Substitution by substitution: a nanobody against an archaeal DUF167 protein

The target is a DUF167 domain-containing protein from Archaea.

Target sequence: MDIADYIIDDKVRIKVIPNSSRTELVDDNRLKLYLKAVPEKNKANMQIITFFKKKFNRKVLIKSGLKSREKVLLVIPQSKSI

Starting nanobody, numbered sequentially along its chain: QVQLQESGGGLVQPGGSLRLSCAASGRTFSITSMSWFRQAPGKEREFVATAYVAIDLTFYADSVQGRFTVSRDNAKNTVYLQMNSLKPEDTAVYYCAILDELRPSGAMDYWGQGTQVTVSS

A model of the two together, with the target as the first chain:
Amino acid sequence: MDIADYIIDDKVRIKVIPNSSRTELVDDNRLKLYLKAVPEKNKANMQIITFFKKKFNRKVLIKSGLKSREKVLLVIPQSKSI
Amino acid sequence: QVQLQESGGGLVQPGGSLRLSCAASGRTFSITSMSWFRQAPGKEREFVATAYVAIDLTFYADSVQGRFTVSRDNAKNTVYLQMNSLKPEDTAVYYCAILDELRPSGAMDYWGQGTQVTVSS
Repeated sequence: MDIADYIIDDKVRIKVIPNSSRTELVDDNRLKLYLKAVPEKNKANMQIITFFKKKFNRKVLIKSGLKSREKVLLVIPQSKSI
Repeated sequence: QVQLQESGGGLVQPGGSLRLSCAASGRTFSITSMSWFRQAPGKEREFVATAYVAIDLTFYADSVQGRFTVSRDNAKNTVYLQMNSLKPEDTAVYYCAILDELRPSGAMDYWGQGTQVTVSS
């Protein structure tokens, strides 16, 4: 999956599916992020941020939906190297 | 709609400490997170730390992990950055920034004017 295709105006919109057997981002009519996290919001939110950094080397912040399965993520622009 | 004012910058010796503050005023009820960024001369602005408003979650850049601590005073709509064990490479203008869940913008929704931190002998 090329995550750049889903970044619109520096944002990614996802639905979180907690209590999964796997951590995986799937395009199934929309982006769904499956997480192993229990339904505790702090753990799920941390797993999202960690996942995007590990999987895509992208720093994200949760712009909206801190307490919701419907989240909007802001992608922090990466510095260019020379 | 939201105004941000940084303070607490200054000149400090290597190994020293500073505490930055950022007070938010105006329409603050929909702020999701308060963040710190920094920009050294000739470099692009880089992420430093974030504290979320509604949950106890903080997040740090690798370069500052273990040395910097971000915290909040919700009653004052203020975020703090405690900077310990400062190094010359921490020299930068430090900016406060916020996300507001009601704004549709593509970047950080509001930025402060910045406060200078200089780490030098």

Nothing here comes from a binding measurement; every structure and effect is predicted.

Q: The binder's CDR2 residues Ile55 and Leu57 rest against target Leu66 and Met46, respectively. How do Ile55Thr and Leu57His affect recognition?

A: Predicted recognition suffers, and the starting design remains the running best. The variant has no reliable placement on the target. Making both side chains more polar may weaken their nonpolar contacts.

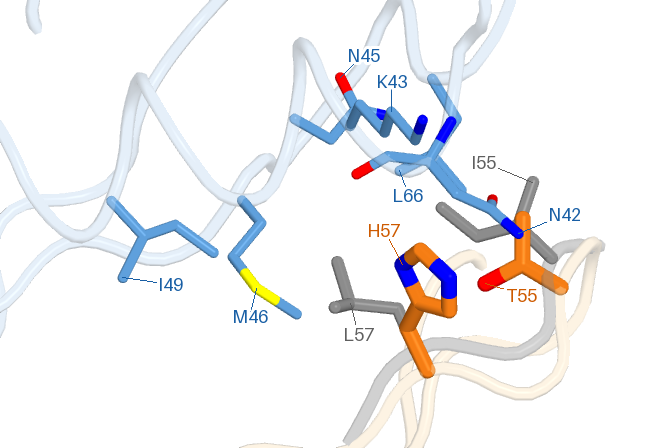
Ile55Thr and Leu57His overlaid on the earlier pose near target Met46 and Leu66, with old side chains gray, new ones orange and target residues blue. These views use one predicted model apiece and draw its polar contacts as dashes; a bond that most other predictions lack is treated as absent in the text.

Q: In CDR3, Gly106 grazes target Asp9, Asp10, Lys11 and Leu74, while Ala107 just brushes Leu74. Does Gly106Val with Ala107Gly make a better binder?

A: Yes, it is the better binder in the prediction, and both substitutions carry forward. Val106 leans on target Asp9, and the Gly107 backbone hydrogen-bonds to target Lys11. Valine adds surface, while glycine's flexibility may let the loop approach more closely.

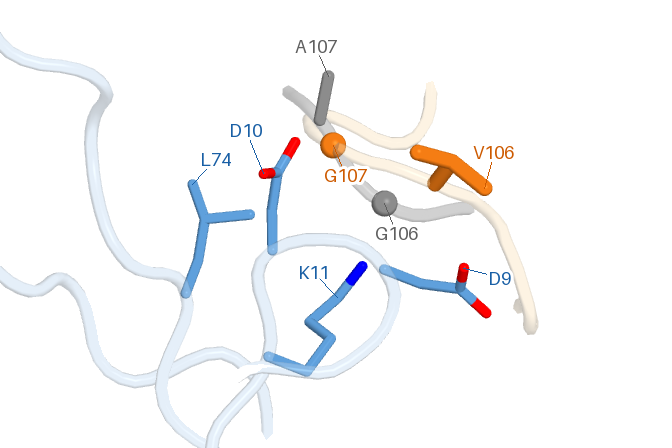
Gly106Val and Ala107Gly beside target Asp9, Asp10, Lys11 and Leu74.

Q: Binder Phe59 lies against target Ile49 and Leu61, and Asp100 hydrogen-bonds through its backbone to target Lys63. Would Phe59Ile and Asp100Glu leave binding unaffected?

A: No, predicted binding rises, making this the running best. Ile59 meets target Met46 and Ile49, Glu100 keeps the backbone bond, and binder Phe47 reaches target Lys59. Isoleucine may fit the target's helix better than a flat ring, although binder Gly107 loses its bond and Met108 leaves target Leu61.

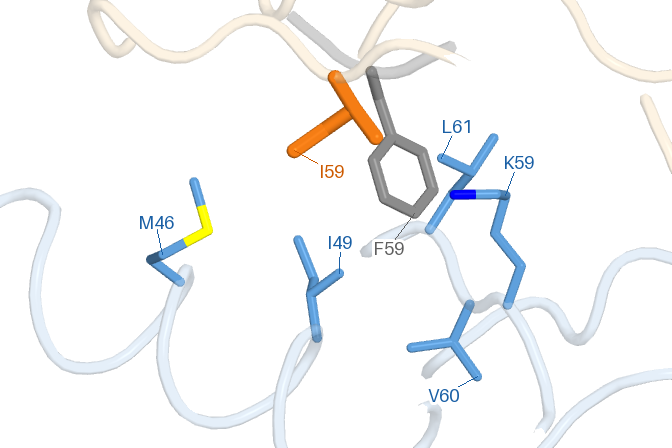
Phe59Ile among target Met46, Ile49 and Leu61.

Q: Thr32 in CDR1 hydrogen-bonds to the backbone of target Lys63 and touches Lys63 and Leu66. Binder Ile55 contacts target Asn42, Leu66 and Lys67. Do Thr32Leu and Ile55Lys make the binder stick better?

A: No, predicted binding is much worse, with no convincing complex. Leucine lacks threonine's hydrogen-bonding hydroxyl, and the new lysine could be repelled by target Lys67. Either might explain the loss.

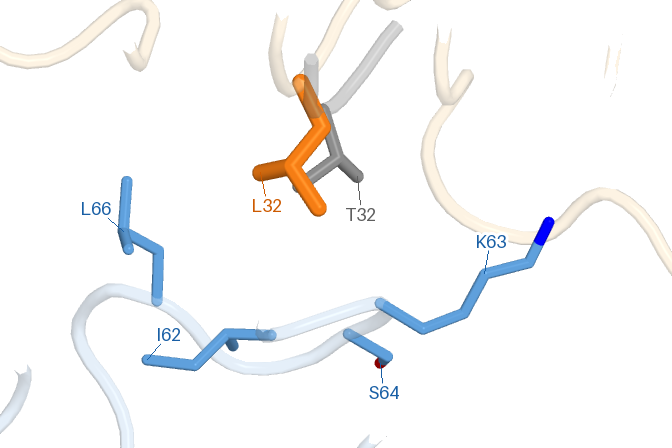
Thr32Leu next to target Ile62, Lys63, Ser64 and Leu66.

Q: Binder Ser35 skims target Leu61, Ile55 still contacts target Asn42, Leu66 and Lys67, and Glu101 rests on target Ser64. Do Ser35Met, Ile55Thr and Glu101Gly strengthen binding?

A: No, modelled binding gets far weaker. Met35 reaches target Leu61 and Thr55 hydrogen-bonds to target Asn42, but Gly101 scarcely meets the target. Binder Thr32 also loses target Leu66, and Leu99 loses Leu61. The new contacts apparently cannot repay the disturbed packing.

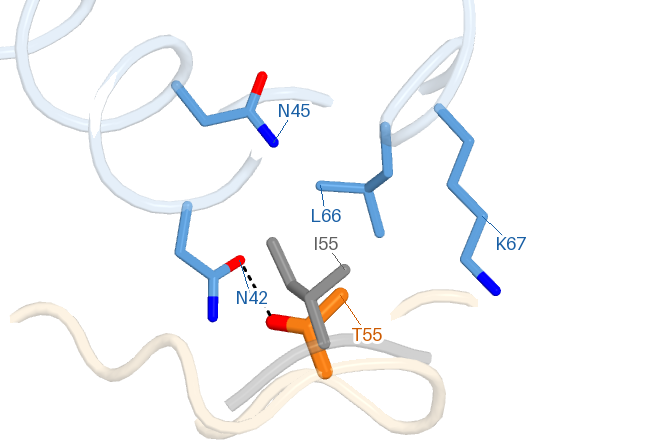
Ile55Thr near target Asn42, Asn45, Leu66 and Lys67.

Q: Binder Thr50 sits on target Leu61. Target Lys63 hydrogen-bonds to the binder's Arg103 backbone and forms a salt bridge with its Asp109. What do Thr50His, Arg103Asp and Asp109Val do to recognition?

A: Predicted recognition suffers badly, and no dependable pose emerges. Valine cannot form the salt bridge, histidine may crowd target Leu61, and the charge reversal could unsettle CDR3.

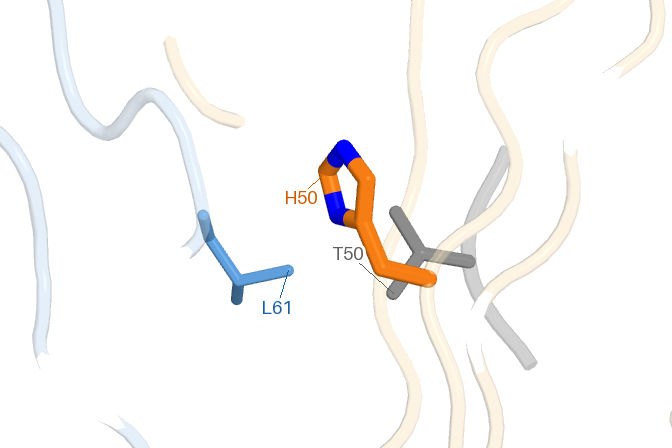
Thr50His beside target Leu61.

Q: The binder's Ser105 backbone hydrogen-bonds to target Lys11, and its Met108 lies on target Leu74. Is the Ser105Tyr, Met108Asp version better than the running best?

A: No, it is predicted to be a far poorer binder, without a trustworthy placement. Burying aspartate against leucine would be costly, and tyrosine may be too bulky for this stretch of loop.

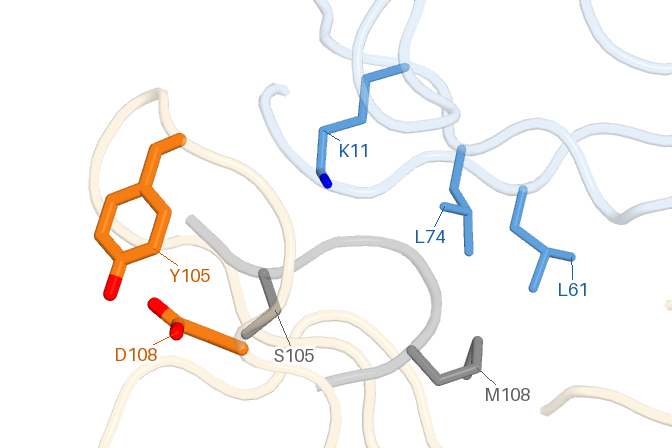
Ser105Tyr and Met108Asp overlaid on the earlier pose, with target Lys11, Leu61 and Leu74.

Q: Binder Thr50 touches target Leu61, Tyr52 hydrogen-bonds to the target's Ile62 backbone and rests on Ile62 and Leu66, and Leu102 has no lasting contact. Is binding indifferent to Thr50Ala, Tyr52Met and Leu102Ser?

A: No, computed binding rises, and all three enter the running best. Ala50 keeps target Leu61, Met52 covers Leu61 and Ile62, and Ser102 stays free. Binder Asp62 gains a salt bridge to target Lys59, and Leu57 reaches target Ile49. Slimmer side chains may let the binder reseat, outweighing losses such as tyrosine's hydrogen bond.

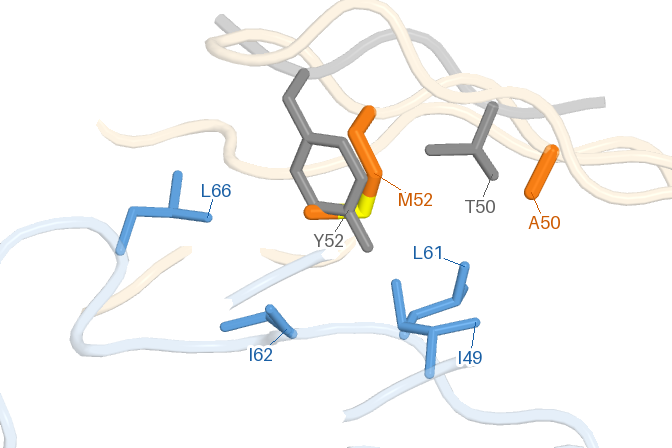
Tyr52Met and Thr50Ala with target Ile49, Leu61, Ile62 and Leu66.

Q: Binder Met52 now covers target Leu61 and Ile62, Ala54 grazes target Asn42 and Leu66, and Ile55 rests on Asn42. Do Met52Tyr, Ala54Glu and Ile55Glu improve the grip?

A: No, they make predicted binding worse. Tyr52 regains its bond to target Ile62, the Glu54 backbone bonds to target Lys67, and Glu55 bonds to target Asn45. However, binder Ala50, Leu57 and Ile59 lose target Leu61, Ile49 and Lys59, respectively. That packing may be worth more than the added hydrogen bonds.

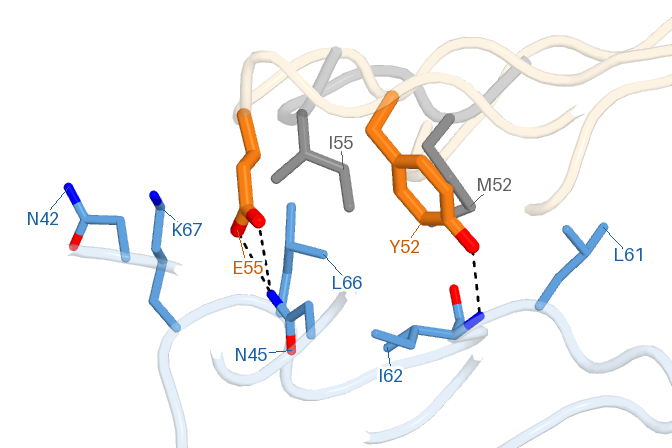
Met52Tyr and Ile55Glu with target Asn42, Asn45, Ile62 and Leu66.

Q: The binder's Arg103 backbone bonds to target Lys63, and its Gly107 backbone now bonds to target Asp9 and Lys11. Do Arg103Asp and Gly107Asn strengthen binding?

A: No, predicted binding weakens sharply. Asn107 hydrogen-bonds to target Asp10 and Lys11 and touches Leu74, but Asp103 hardly reaches target Lys63, and binder Val106 leaves target Asp9. CDR3 seems to shift out of its snug fit.

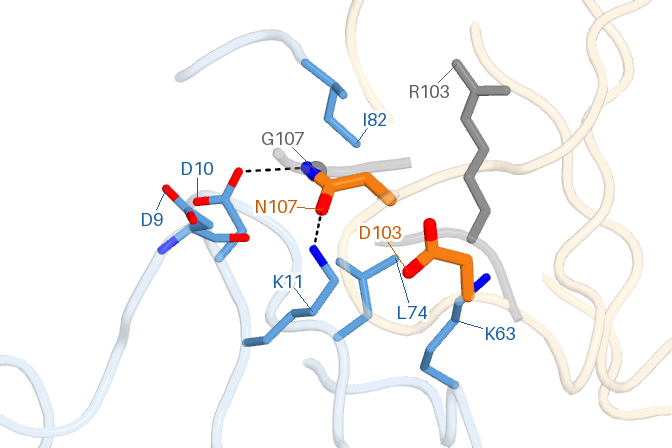
Gly107Asn and Arg103Asp near target Asp9, Asp10, Lys11 and Lys63.

Q: Binder Ala50 contacts target Leu61, and Leu57 contacts target Ile49. How do Ala50Gly and Leu57Ile affect recognition?

A: Predicted recognition looks essentially the same, so the running best stands. Gly50 loses steady contact, while Ile57 spans target Met46 and Ile49, and binder Ile59 picks up target Leu61. The gains and losses may simply cancel.

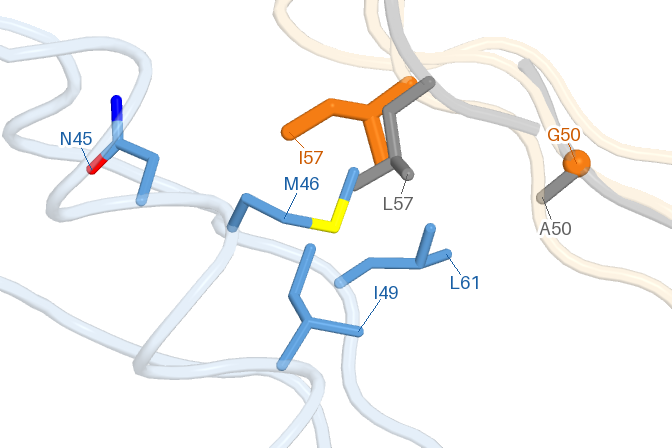
Leu57Ile and Ala50Gly with target Met46, Ile49 and Leu61.

Q: Binder Leu99 nestles among target Leu61, Lys63 and Leu74, and Asp109 pairs with that same lysine. Do Leu99Ile and Asp109Thr give a better binder?

A: No, the model gives a much poorer one, with no credible pose. Threonine removes the charge pairing, and isoleucine, branching nearer the backbone, may fit leucine's niche badly.

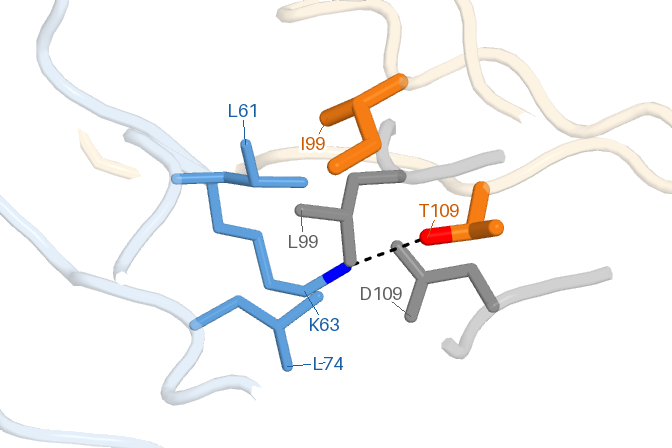
Leu99Ile and Asp109Thr by target Leu61, Lys63 and Leu74.

Q: With binder Ile55 on target Asn42 and Asp109 salt-bridged to target Lys63, would Ile55Val and Asp109Asn leave binding unaffected?

A: No, predicted binding drops. Val55 keeps target Asn42, but Asn109 offers Lys63 only a neutral hydrogen bond. Binder Gly107 loses its backbone bonds and Met108 leaves target Leu74, suggesting that the salt bridge helps hold CDR3 in place.

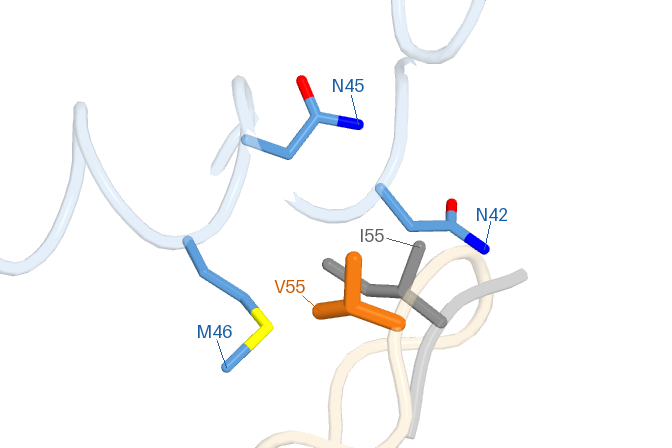
Ile55Val beside target Asn42, Asn45 and Met46.

Q: Binder Met52 lies on target Leu61 and Ile62, Ile55 touches target Asn42, and Pro104 makes no stable contact. Do Met52Val, Ile55His and Pro104Asn make the binder stick better?

A: Yes, predicted binding improves, and this becomes the running best. His55 lies against target Asn42 and Asn45 and hydrogen-bonds to Asn45. Val52 only grazes the target, Asn104 stays free, and binder Met108 regains target Leu61. Histidine's polar ring plausibly suits this end of the helix, although its own contribution is not isolated.

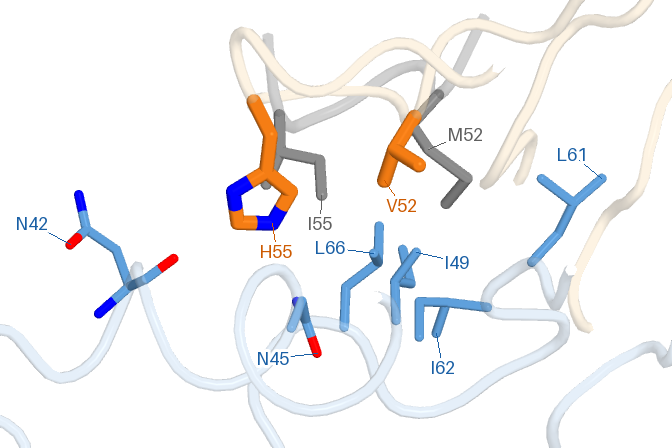
Ile55His and Met52Val with target Asn42, Asn45, Ile49 and Leu66.

Q: Binder Leu99 and Met108 share target Leu61 and Leu74, with Leu99 also on target Lys63, while the Gly107 backbone bonds to target Asp9 and Lys11. Do Leu99Val, Gly107Met and Met108His strengthen binding?

A: No, computed binding is far weaker, and the pose becomes uncertain. Shorter valine and more polar histidine probably cover the target's leucines poorly, while methionine may obstruct the loop's close approach.

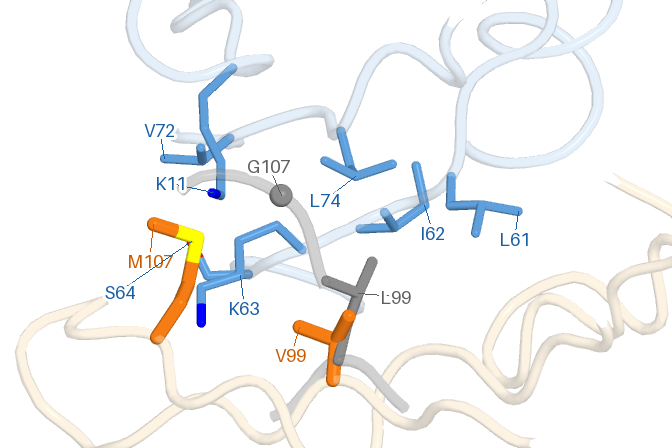
Gly107Met and Leu99Val overlaid on the earlier pose, near target Lys11, Leu61, Lys63 and Leu74.

Q: Binder Ser33 lightly brushes target Leu61, and Ala50 rests against it. What do Ser33Phe and Ala50Phe mean for recognition?

A: Predicted recognition suffers greatly, with no reliable complex. Although phenylalanine generally pairs well with leucine, there is probably no room for these rings against the target's strand.

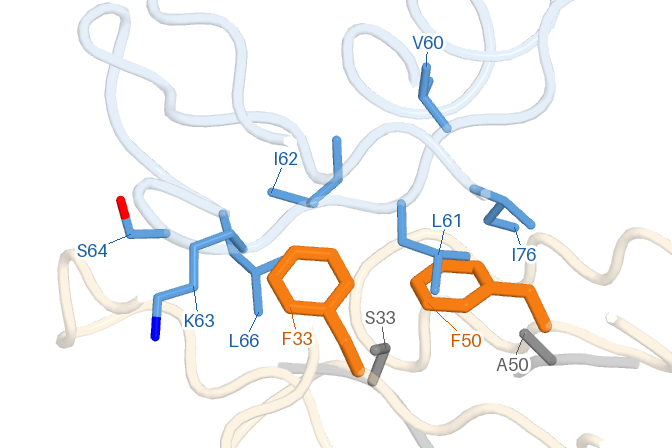
Ala50Phe and Ser33Phe overlaid on the earlier pose, along target Val60 to Ser64.

Q: Binder Thr32 now hydrogen-bonds to the backbone of target Ile62 and Lys63, and the Arg103 backbone bonds to Lys63. Is the Thr32Ile, Arg103Gln version a better binder?

A: No, it is predicted to be much poorer and finds no convincing placement. Isoleucine, like leucine earlier, lacks the hydroxyl. Glutamine could in principle keep a backbone bond, so the contacts do not explain any cost of losing arginine.

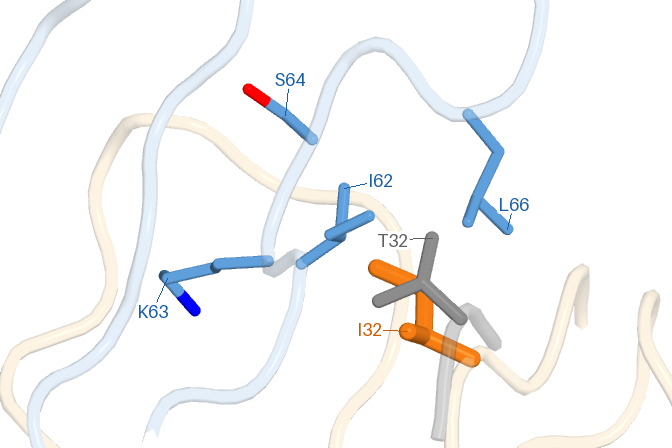
Thr32Ile next to target Ile62, Lys63, Ser64 and Leu66.

The best design overall comes from round 14 and is predicted to bind far better than the start. It carries Thr50Ala, Tyr52Val, Ile55His, Phe59Ile, Asp100Glu, Leu102Ser, Pro104Asn, Gly106Val and Ala107Gly.

Final sequence: QVQLQESGGGLVQPGGSLRLSCAASGRTFSITSMSWFRQAPGKEREFVAAAVVAHDLTIYADSVQGRFTVSRDNAKNTVYLQMNSLKPEDTAVYYCAILEESRNSVGMDYWGQGTQVTVSS

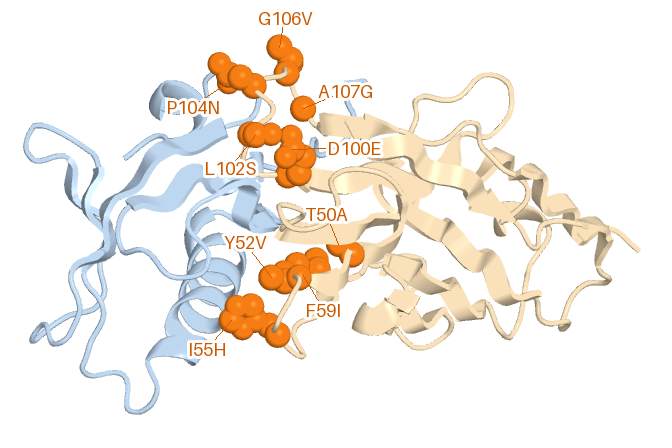
The final complex, with the target pale blue, the binder pale orange and side chains that differ from the start as orange spheres.

What does this target want? Every round combines substitutions, so individual preferences are inferences. The predictions favor a binder anchored around target Lys63, with a hydroxyl at binder position 32, a negative charge at 109, and backbone bonds from 100 and 103, the latter kept as arginine. Target Leu61 and Leu74 suit the binder's nonpolar Leu99 and Met108, with a small residue at 50. Valine at 106 and glycine at 107 fit beside target Asp9 and Lys11.

Along the target's helix, the predictions favor aliphatic side chains at binder positions 57 and 59 for Met46 and Ile49, and histidine at 55 for Asn42 and Asn45. They disfavor rings at binder position 50, shorter or beta-branched residues at 99, polar ones at 108, a neutral 109, and extra hydrogen bonds bought at the expense of packing.